A small helical binder has few charged partners to work with at this site on a phage tail assembly protein from Enterobacteriaceae. The surface is largely nonpolar, made of helix faces and neighboring loops, so the problem is to cover it snugly without crowding it or burying polar groups unpaired. All structures and outcomes here are computed predictions, with no measured affinity behind them.

Target: MAQDYHHGVRVVEINEGKRGKTEIAEIVLRKPQSGALRGTRLQAIMDMDVGAMMTIIPRISTPALTAQEMAEMDPADLTALSVEVVTFLLKKSVLAGLPTA

Starting binder: SRRIRAMLKGLKAAKNLGETRDVLKAFLKGAQEEYARTGTQKVKEEIVLIKGSLNLVRQLMRQ

Predicted structure:
Amino acid sequence: MAQDYHHGVRVVEINEGKRGKTEIAEIVLRKPQSGALRGTRLQAIMDMDVGAMMTIIPRISTPALTAQEMAEMDPADLTALSVEVVTFLLKKSVLAGLPTA
Amino acid sequence: SRRIRAMLKGLKAAKNLGETRDVLKAFLKGAQEEYARTGTQKVKEEIVLIKGSLNLVRQLMRQ
């Protein structure tokens, strides 16, 4: 079985994360399960559509980000999180399209 | 991959969307040059990811 290099968990350092008076320096992303995709389309996530990213990231993040926190997020931080989401799904999509190796 | 990790470091250092876009453009150019030399699937997937990231940045710049 081919192993991708990801570990089912990604720790993402962010520049400007805050929750009230507490600074958030890191967000942990879990590998998405199929239920995390509900209400959005895999292709929209792979195209890195902003709406799709704002939908999926809170479902797989620790801390679980609120809609307001997503809307107020530093765009560079949102981009970094979105890249990590796609790396989870890109590897899964590629592996699902190949014989088990 | 090393390219994507280096890209993420550059994105973290970027202070605004313009710098974020410029980082992504630089990494795209490097990946396209490597793909022209090697034709490897890994580099092609990196190009797809970097192009998607530029699309995201364009969407954010409209807001």
């Amino acid at each position: 079985m081919a192993q991708d290099y990801h570990h089912g968990v990604r720790v993402v350092e962010i520049n400007e994360g805050k929750r009230g008076k507490t600074e958030i320096a890191e967000i942990v992303l879990r590998k998405p399960q199929s239920g995390a995709l509900r209400g959005t389309r895999l292709q929209a996530i792979m195209d890195m559509d902003v709406g799709a990213m704002m939908t999926i990231i809170p479902r797989i993040s620790t801390p679980a980000l609120t809609a307001q926190e997503m809307a107020e997020m530093d765009p560079a931080d949102l981009t970094a999180l979105s890249v990590e989401v796609v790396t989870f799904l890109l590897k899964k999509s590629v592996l699902a399209g190949l014989p088990t190796a | 991959s090393r390219r994507i990790r280096a890209m993420l470091k550059g994105l973290k250092a970027a202070k605004n969307l313009g710098e974020t876009r410029d980082v992504l453009k630089a990494f795209l150019k490097g990946a396209q040059e490597e793909y022209a030399r090697t034709g490897t699937q890994k580099v092609k997937e990196e190009i797809v990811l970097i192009k998607g990231s530029l699309n995201l940045v364009r969407q954010l710049m409209r807001q």

The binder has three helices. Its first lies against target A80 and V83 and forms a salt bridge to E13, its second touches target P75, and its third runs from target V86 to the stretch between D47 and V50. Edits always name binder residues, and each variant is built on the running best and compared with it.

The first variant combines L8F, L11P and L56Y. L8 rests on target A80 and V83, L11 grazes A76 and T79, and L56 sits against M48, V50 and T79. It ranks worse, with no reliable binding pose. Proline probably disrupts the first helix, though either new ring could also crowd the interface.

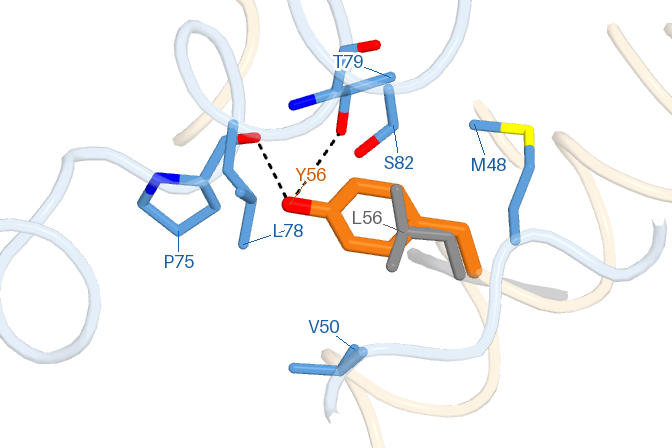
L56Y beside target M48, V50, L78 and T79, with the old side chain gray, the new one orange and target residues blue. Throughout, dashed lines are the polar contacts of just the one model drawn; the text follows the consensus of the predictions, so the two can differ.

G10E, Q41E and K42E add negative charge at positions with no steady hold on the target. The ranking is essentially unchanged. None of the glutamates finds a partner, which suggests that they face solvent.

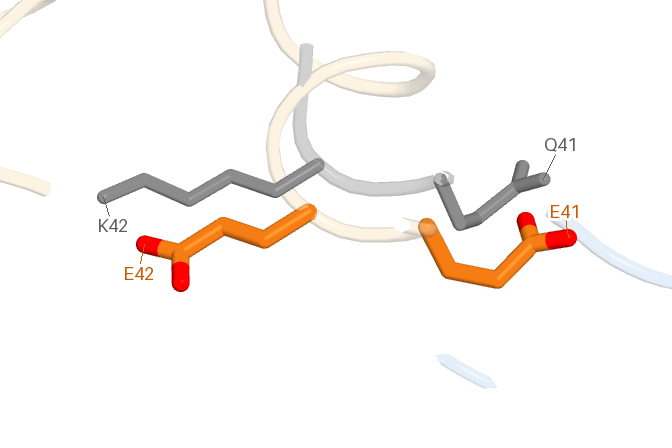
K42E and Q41E, with no target residue near enough to draw.

Next come L8V, L56V and Q59I. Both leucines pack against the target, while Q59 lies on target D49 and V50 and hydrogen-bonds to the backbone of M48 and V50. Affinity is expected to fall, and the pose becomes uncertain. Valine has less reach than leucine and isoleucine cannot supply those hydrogen bonds, so several losses may add up.

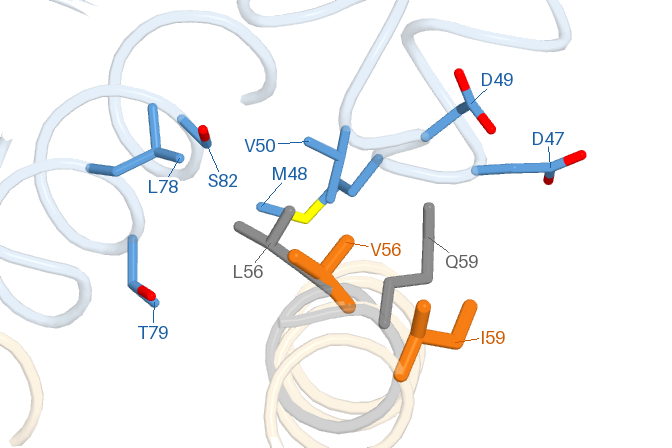
L56V and Q59I laid onto the earlier pose, near target M48, D49, V50 and T79.

L11F, E45A and N55K alter the margins, where L11 brushes target A76 and T79, E45 brushes L90 and V94, and N55 hydrogen-bonds to the backbone of D47. This variant ranks about level. F11 now packs on target T79 and A80, and A45 on L90, but K55 only grazes D47 and binder Q59 loses part of its hold. Gains and losses may cancel.

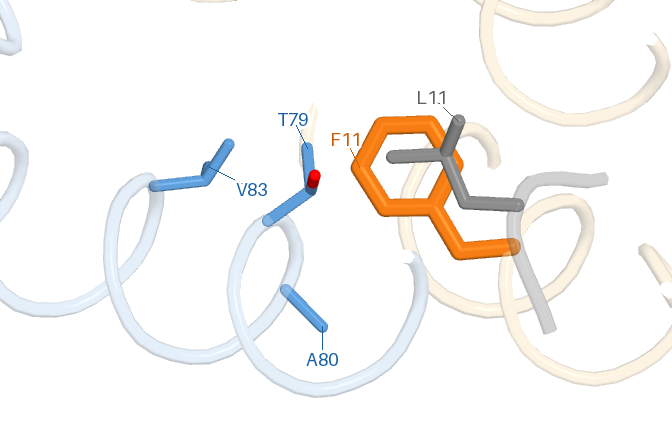
L11F beside target T79, A80 and V83.

L11T, L56A and Q59M revisit the light contact at L11, the nonpolar packing of L56 and the backbone hydrogen bonds of Q59. The result ranks worse and has no dependable pose. Alanine likely leaves a gap beside target M48 and V50, and methionine cannot replace the glutamine amide.

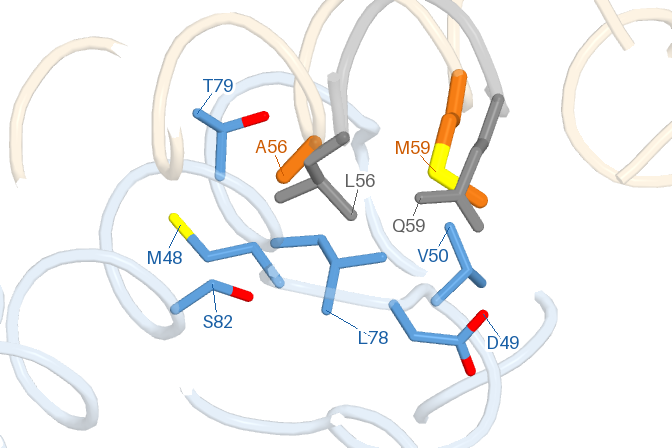
L56A and Q59M laid onto the earlier pose, near target M48, D49, V50 and T79.

In A36E, Q41E and E45K, only the old E45 reaches the target, lightly, at L90 and V94. The variant ranks far better and becomes the running best, carrying all three edits forward. K45 packs on target L90, as does binder V48, while binder L8 and L11 settle on target T79. The first helix gives up target V83 and a hydrogen bond to N15, and the new glutamates make no steady contact. Lysine's methylene chain plausibly suits a leucine neighbor, but A45 touched L90 too, so that contact alone does not explain the gain.

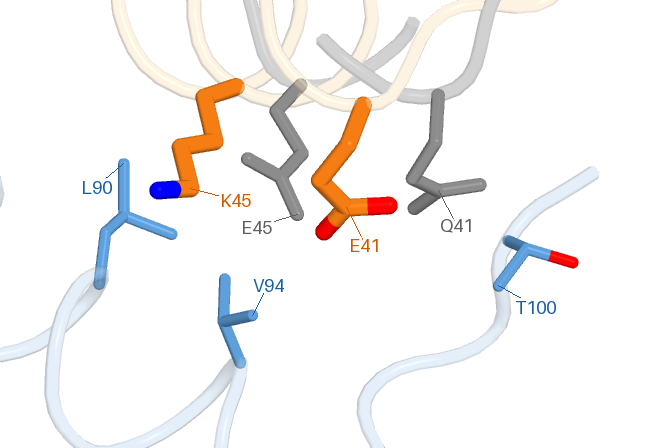
E45K and Q41E with target L90, V94 and T100.

L8Y, K12V and L17V change L8, now on target T79 and A80, K12, which skims E13 and A76, and L17, which rests on P75. The prediction is a large loss of affinity, with no trustworthy pose. Tyrosine may be too bulky against the target helix, and valine may fall short of the proline.

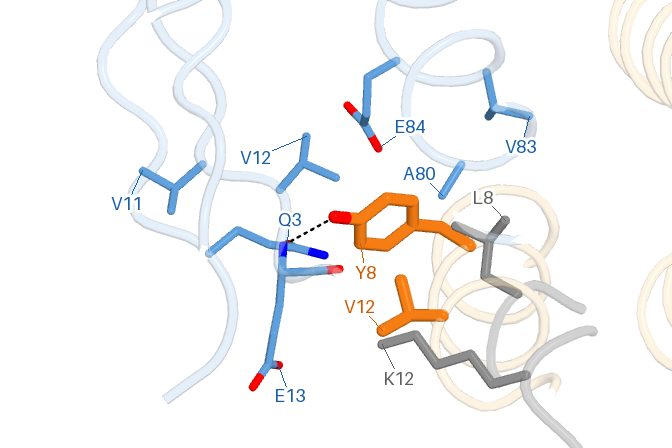
L8Y and K12V near target E13, A80, V83 and E84.

K45R, L49S and N55W all fall on the third helix. K45 touches target L90, L49 covers V83, V86 and L90, and N55 bonds to the D47 backbone. This combination ranks far worse and finds no settled pose. The likeliest cause is a small polar serine facing a nonpolar patch, though the other edits may contribute.

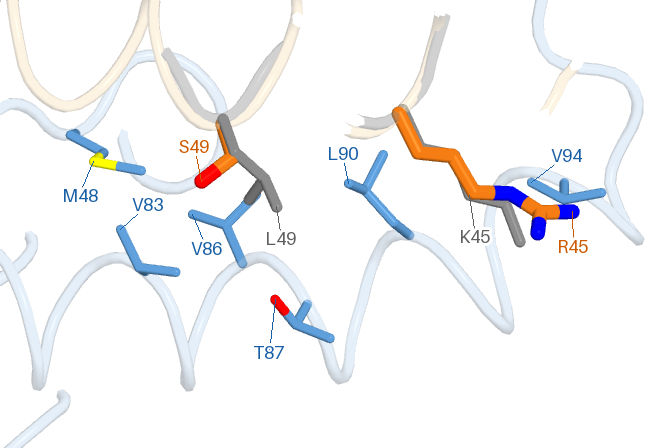
L49S and K45R laid onto the earlier pose, near target V83, V86 and L90.

G18E, A26E and K44F replace residues that have no lasting target contact. Expected affinity holds steady. The replacements make none either, even the phenylalanine near the target's C-terminal tail.

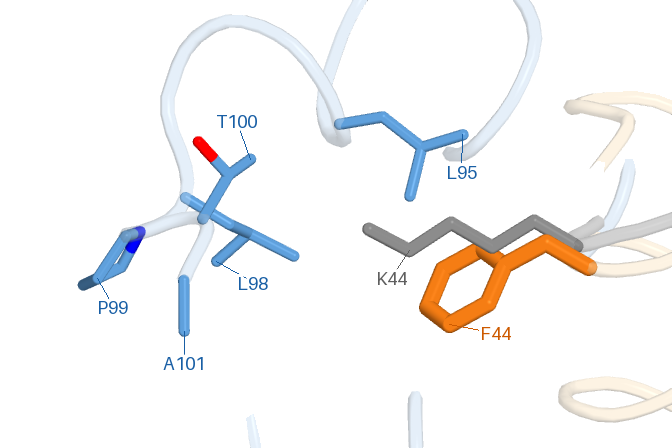
K44F near target L95, L98 and T100.

With Y35W, K44R and V48A, the only packing residue replaced is V48, on target L90. The variant ranks far worse. None of the new side chains holds the target, binder K45 leaves L90, and binder L8 and L11 leave T79, with L8 regaining V83. Alanine is probably too short to support the arrangement around L90.

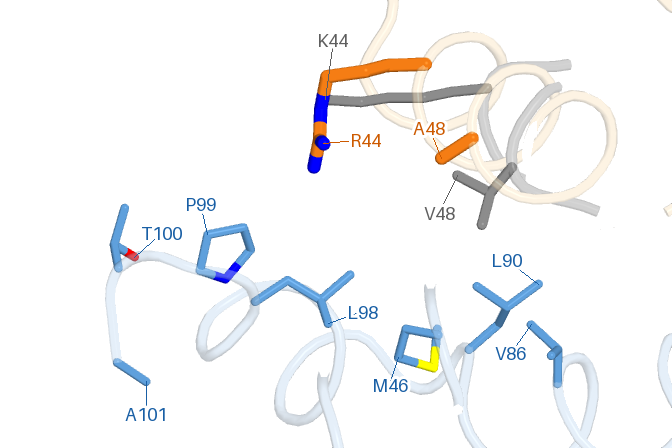
V48A and K44R near target V86, L90, L98 and T100.

S1D, L11G and G52S involve the free N-terminus, L11 on target T79, and G52, which just meets target D47 and M48. Together they are expected to reduce affinity sharply, and no convincing pose emerges. Glycine at 11 removes packing and may loosen the helix, while serine at 52 may intrude where the chains approach closely.

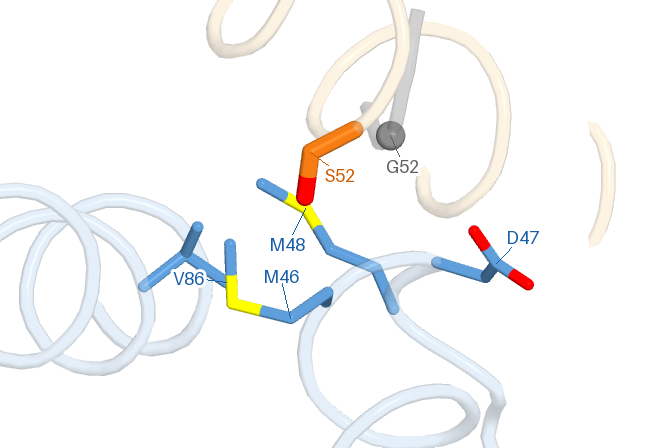
G52S laid onto the earlier pose, beside target M46, D47 and M48.

R5Y and E41D, at positions without steady contacts, accompany L49F, at the leucine covering target V83, V86 and L90. The ranking drops a long way and the pose is unresolved. Since serine at 49 also appeared in a losing variant, this patch may need leucine's size as well as its nonpolar character.

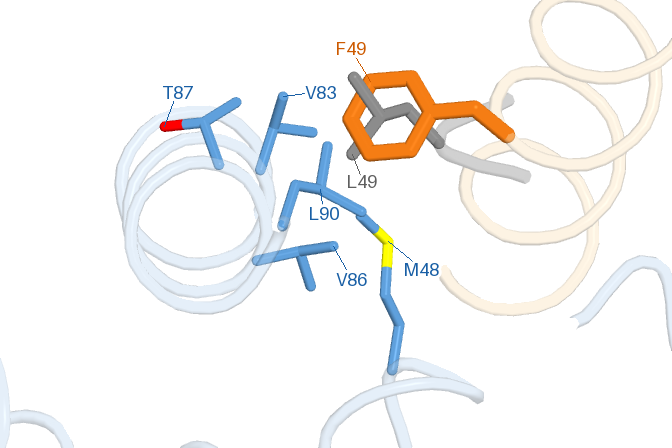
L49F facing target V83, V86, T87 and L90.

L11F returns with K44T and V48W. L11 lies on target T79, V48 lies on L90, and K44 is free. This ranks far worse, and the binder shifts. F11 again reaches target T79 and A80, and binder K12 regains its salt bridge to E13, but neither W48 nor K45 holds L90. L11F was tolerated earlier, so suspicion falls on an oversized tryptophan.

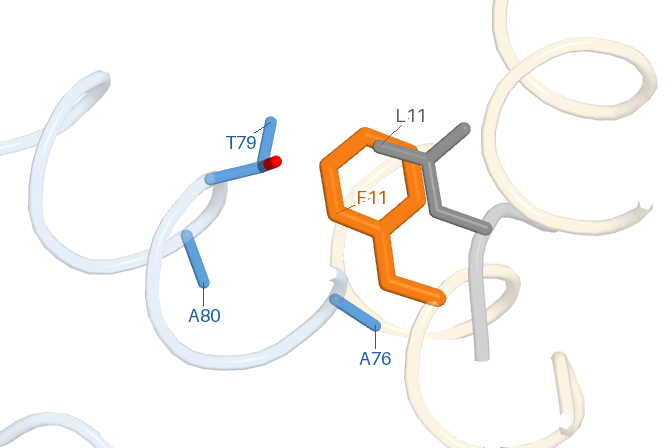
L11F beside target A76, T79 and A80.

The next variant has S1T, K45P and L56F. S1 is free, K45 meets target L90, and L56 meets V50, L78 and T79. Predicted affinity is much reduced. In a shifted pose, F56 spreads onto target M48, M53 and S82 as well, T1 grazes L98, and P45 holds nothing. Proline probably distorts the third helix, and the ring's broader packing may itself displace the binder.

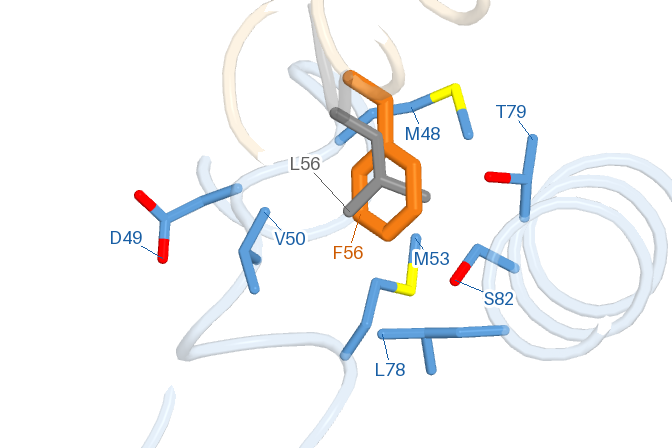
L56F among target M48, V50, M53, L78, T79 and S82.

L24V, E41Q and K44Y change residues that do not steadily engage the target. The variant ranks alongside the running best. Q41 and Y44 both pack on target L95, while binder K45 lets go of L90, perhaps an even trade. Neither that lysine contact nor the charge at 41 appears essential.

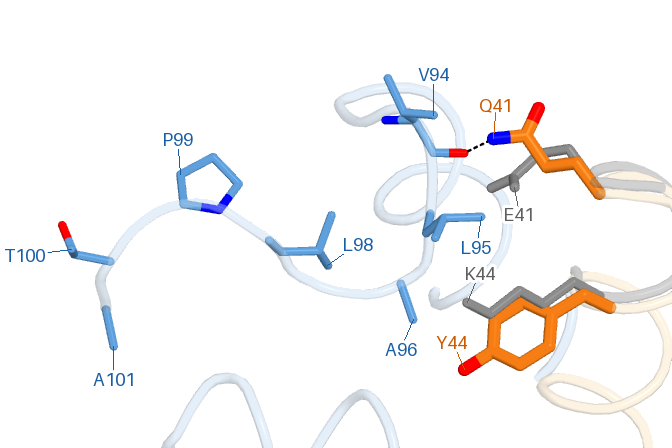
K44Y and E41Q near target V94, L95 and L98.

K12E, E41D and K45R act on K12, which skims target E13 and A76, the unengaged E41, and K45 on target L90. The outcome is a far worse ranking. E12 brings a like charge close to target E13, and repulsion may explain why the pose moves. R45 only brushes target L90, and binder V48 loses it.

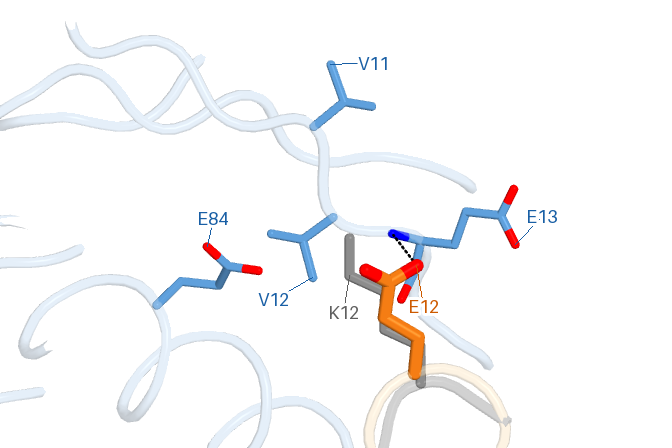
K12E near target E13 and E84, with the old binder laid onto the new pose.

G10E, G18E and T20M replace two helical glycines and a threonine, none in steady contact. They are expected to enhance affinity, and all are kept in the new running best. M20 packs on target P75 and A76, which suit its flexible nonpolar chain. Binder Q32, Y35 and E41 also engage the target's tail at T100 and L95, while binder L60 leaves L78. The glutamates touch nothing and each appeared in a neutral variant, so methionine is the likeliest contributor, although steadier helices may help.

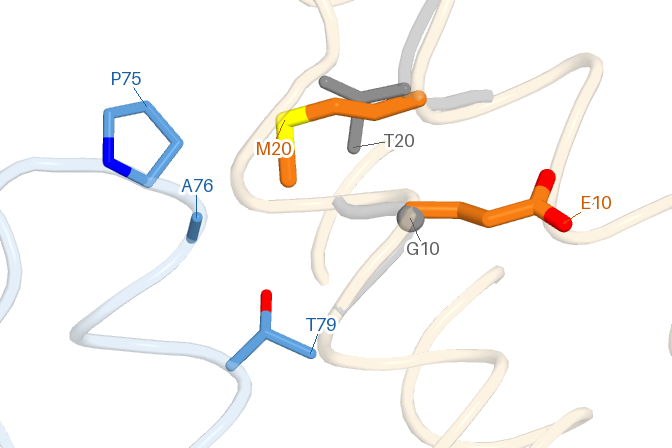
T20M and G10E with target P75, A76 and T79.

L8S, I47A and G52V alter L8 on target T79 and A80, I47 on T100, and G52 beside D47 and M48. This variant ranks far worse. S8 hydrogen-bonds to target E84 and V52 packs on D47 and M48, but the binder moves, A47 loses T100 and M20 leaves P75. Valine may wedge the chains apart while the smaller side chains surrender nonpolar coverage.

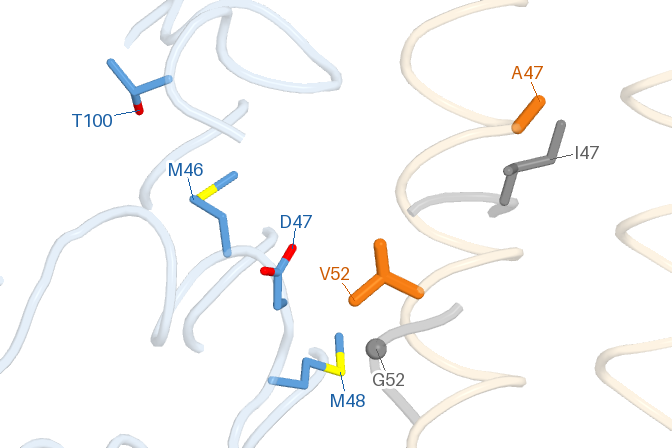
G52V and I47A near target M46, D47, M48 and T100.

E41M, L56I and L60F change E41 on target L95, L56 on M48 and L78, and L60 on V50 and P75. The ranking stays about the same. M41 keeps target L95, I56 covers M48, V50 and T79, and F60 adds L78. Isoleucine probably fits because it matches leucine's volume, and the helix end seems to have room for a ring.

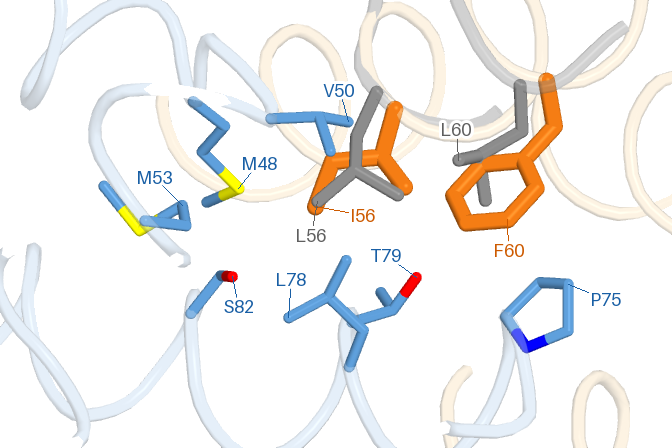
L56I and L60F among target M48, V50, P75, L78 and T79.

The best design overall carries G10E, G18E, T20M, A36E, Q41E and E45K. It ranks far better than the start, and its interface is predicted with confidence.

Final binder: SRRIRAMLKELKAAKNLEEMRDVLKAFLKGAQEEYERTGTEKVKKEIVLIKGSLNLVRQLMRQ

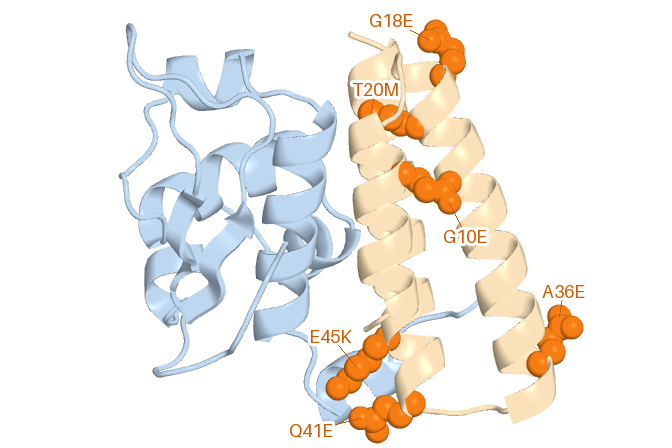
The final complex, with the target pale blue, the binder pale orange and side chains that differ from the start as orange spheres.

Because the edits came in groups, preferences at single positions remain inferences. The predictions favor medium-sized aliphatic side chains at the center: binder L8 on target T79 and A80, V48 on L90 and L98, L49 on V83, V86 and L90, and leucine or isoleucine at 56 by M48. Target P75 is best covered by nonpolar residues at binder 17, 20 and 60, and a ring is tolerated at 11 or 60.

The favored design keeps glycine at 52, lysine at 45, and amides at 55 and 59 that bond to the target backbone from D47 to V50. Binder Q32, K44 and K51 likewise bond to the backbone of the target's tail, with Y35 and I47 packing on T100. Outward-facing positions generally accept glutamate. The predictions argue against proline within the helices, an acid facing target E13, and markedly larger or smaller side chains at 8, 48, 49 and 56, even when they create new contacts.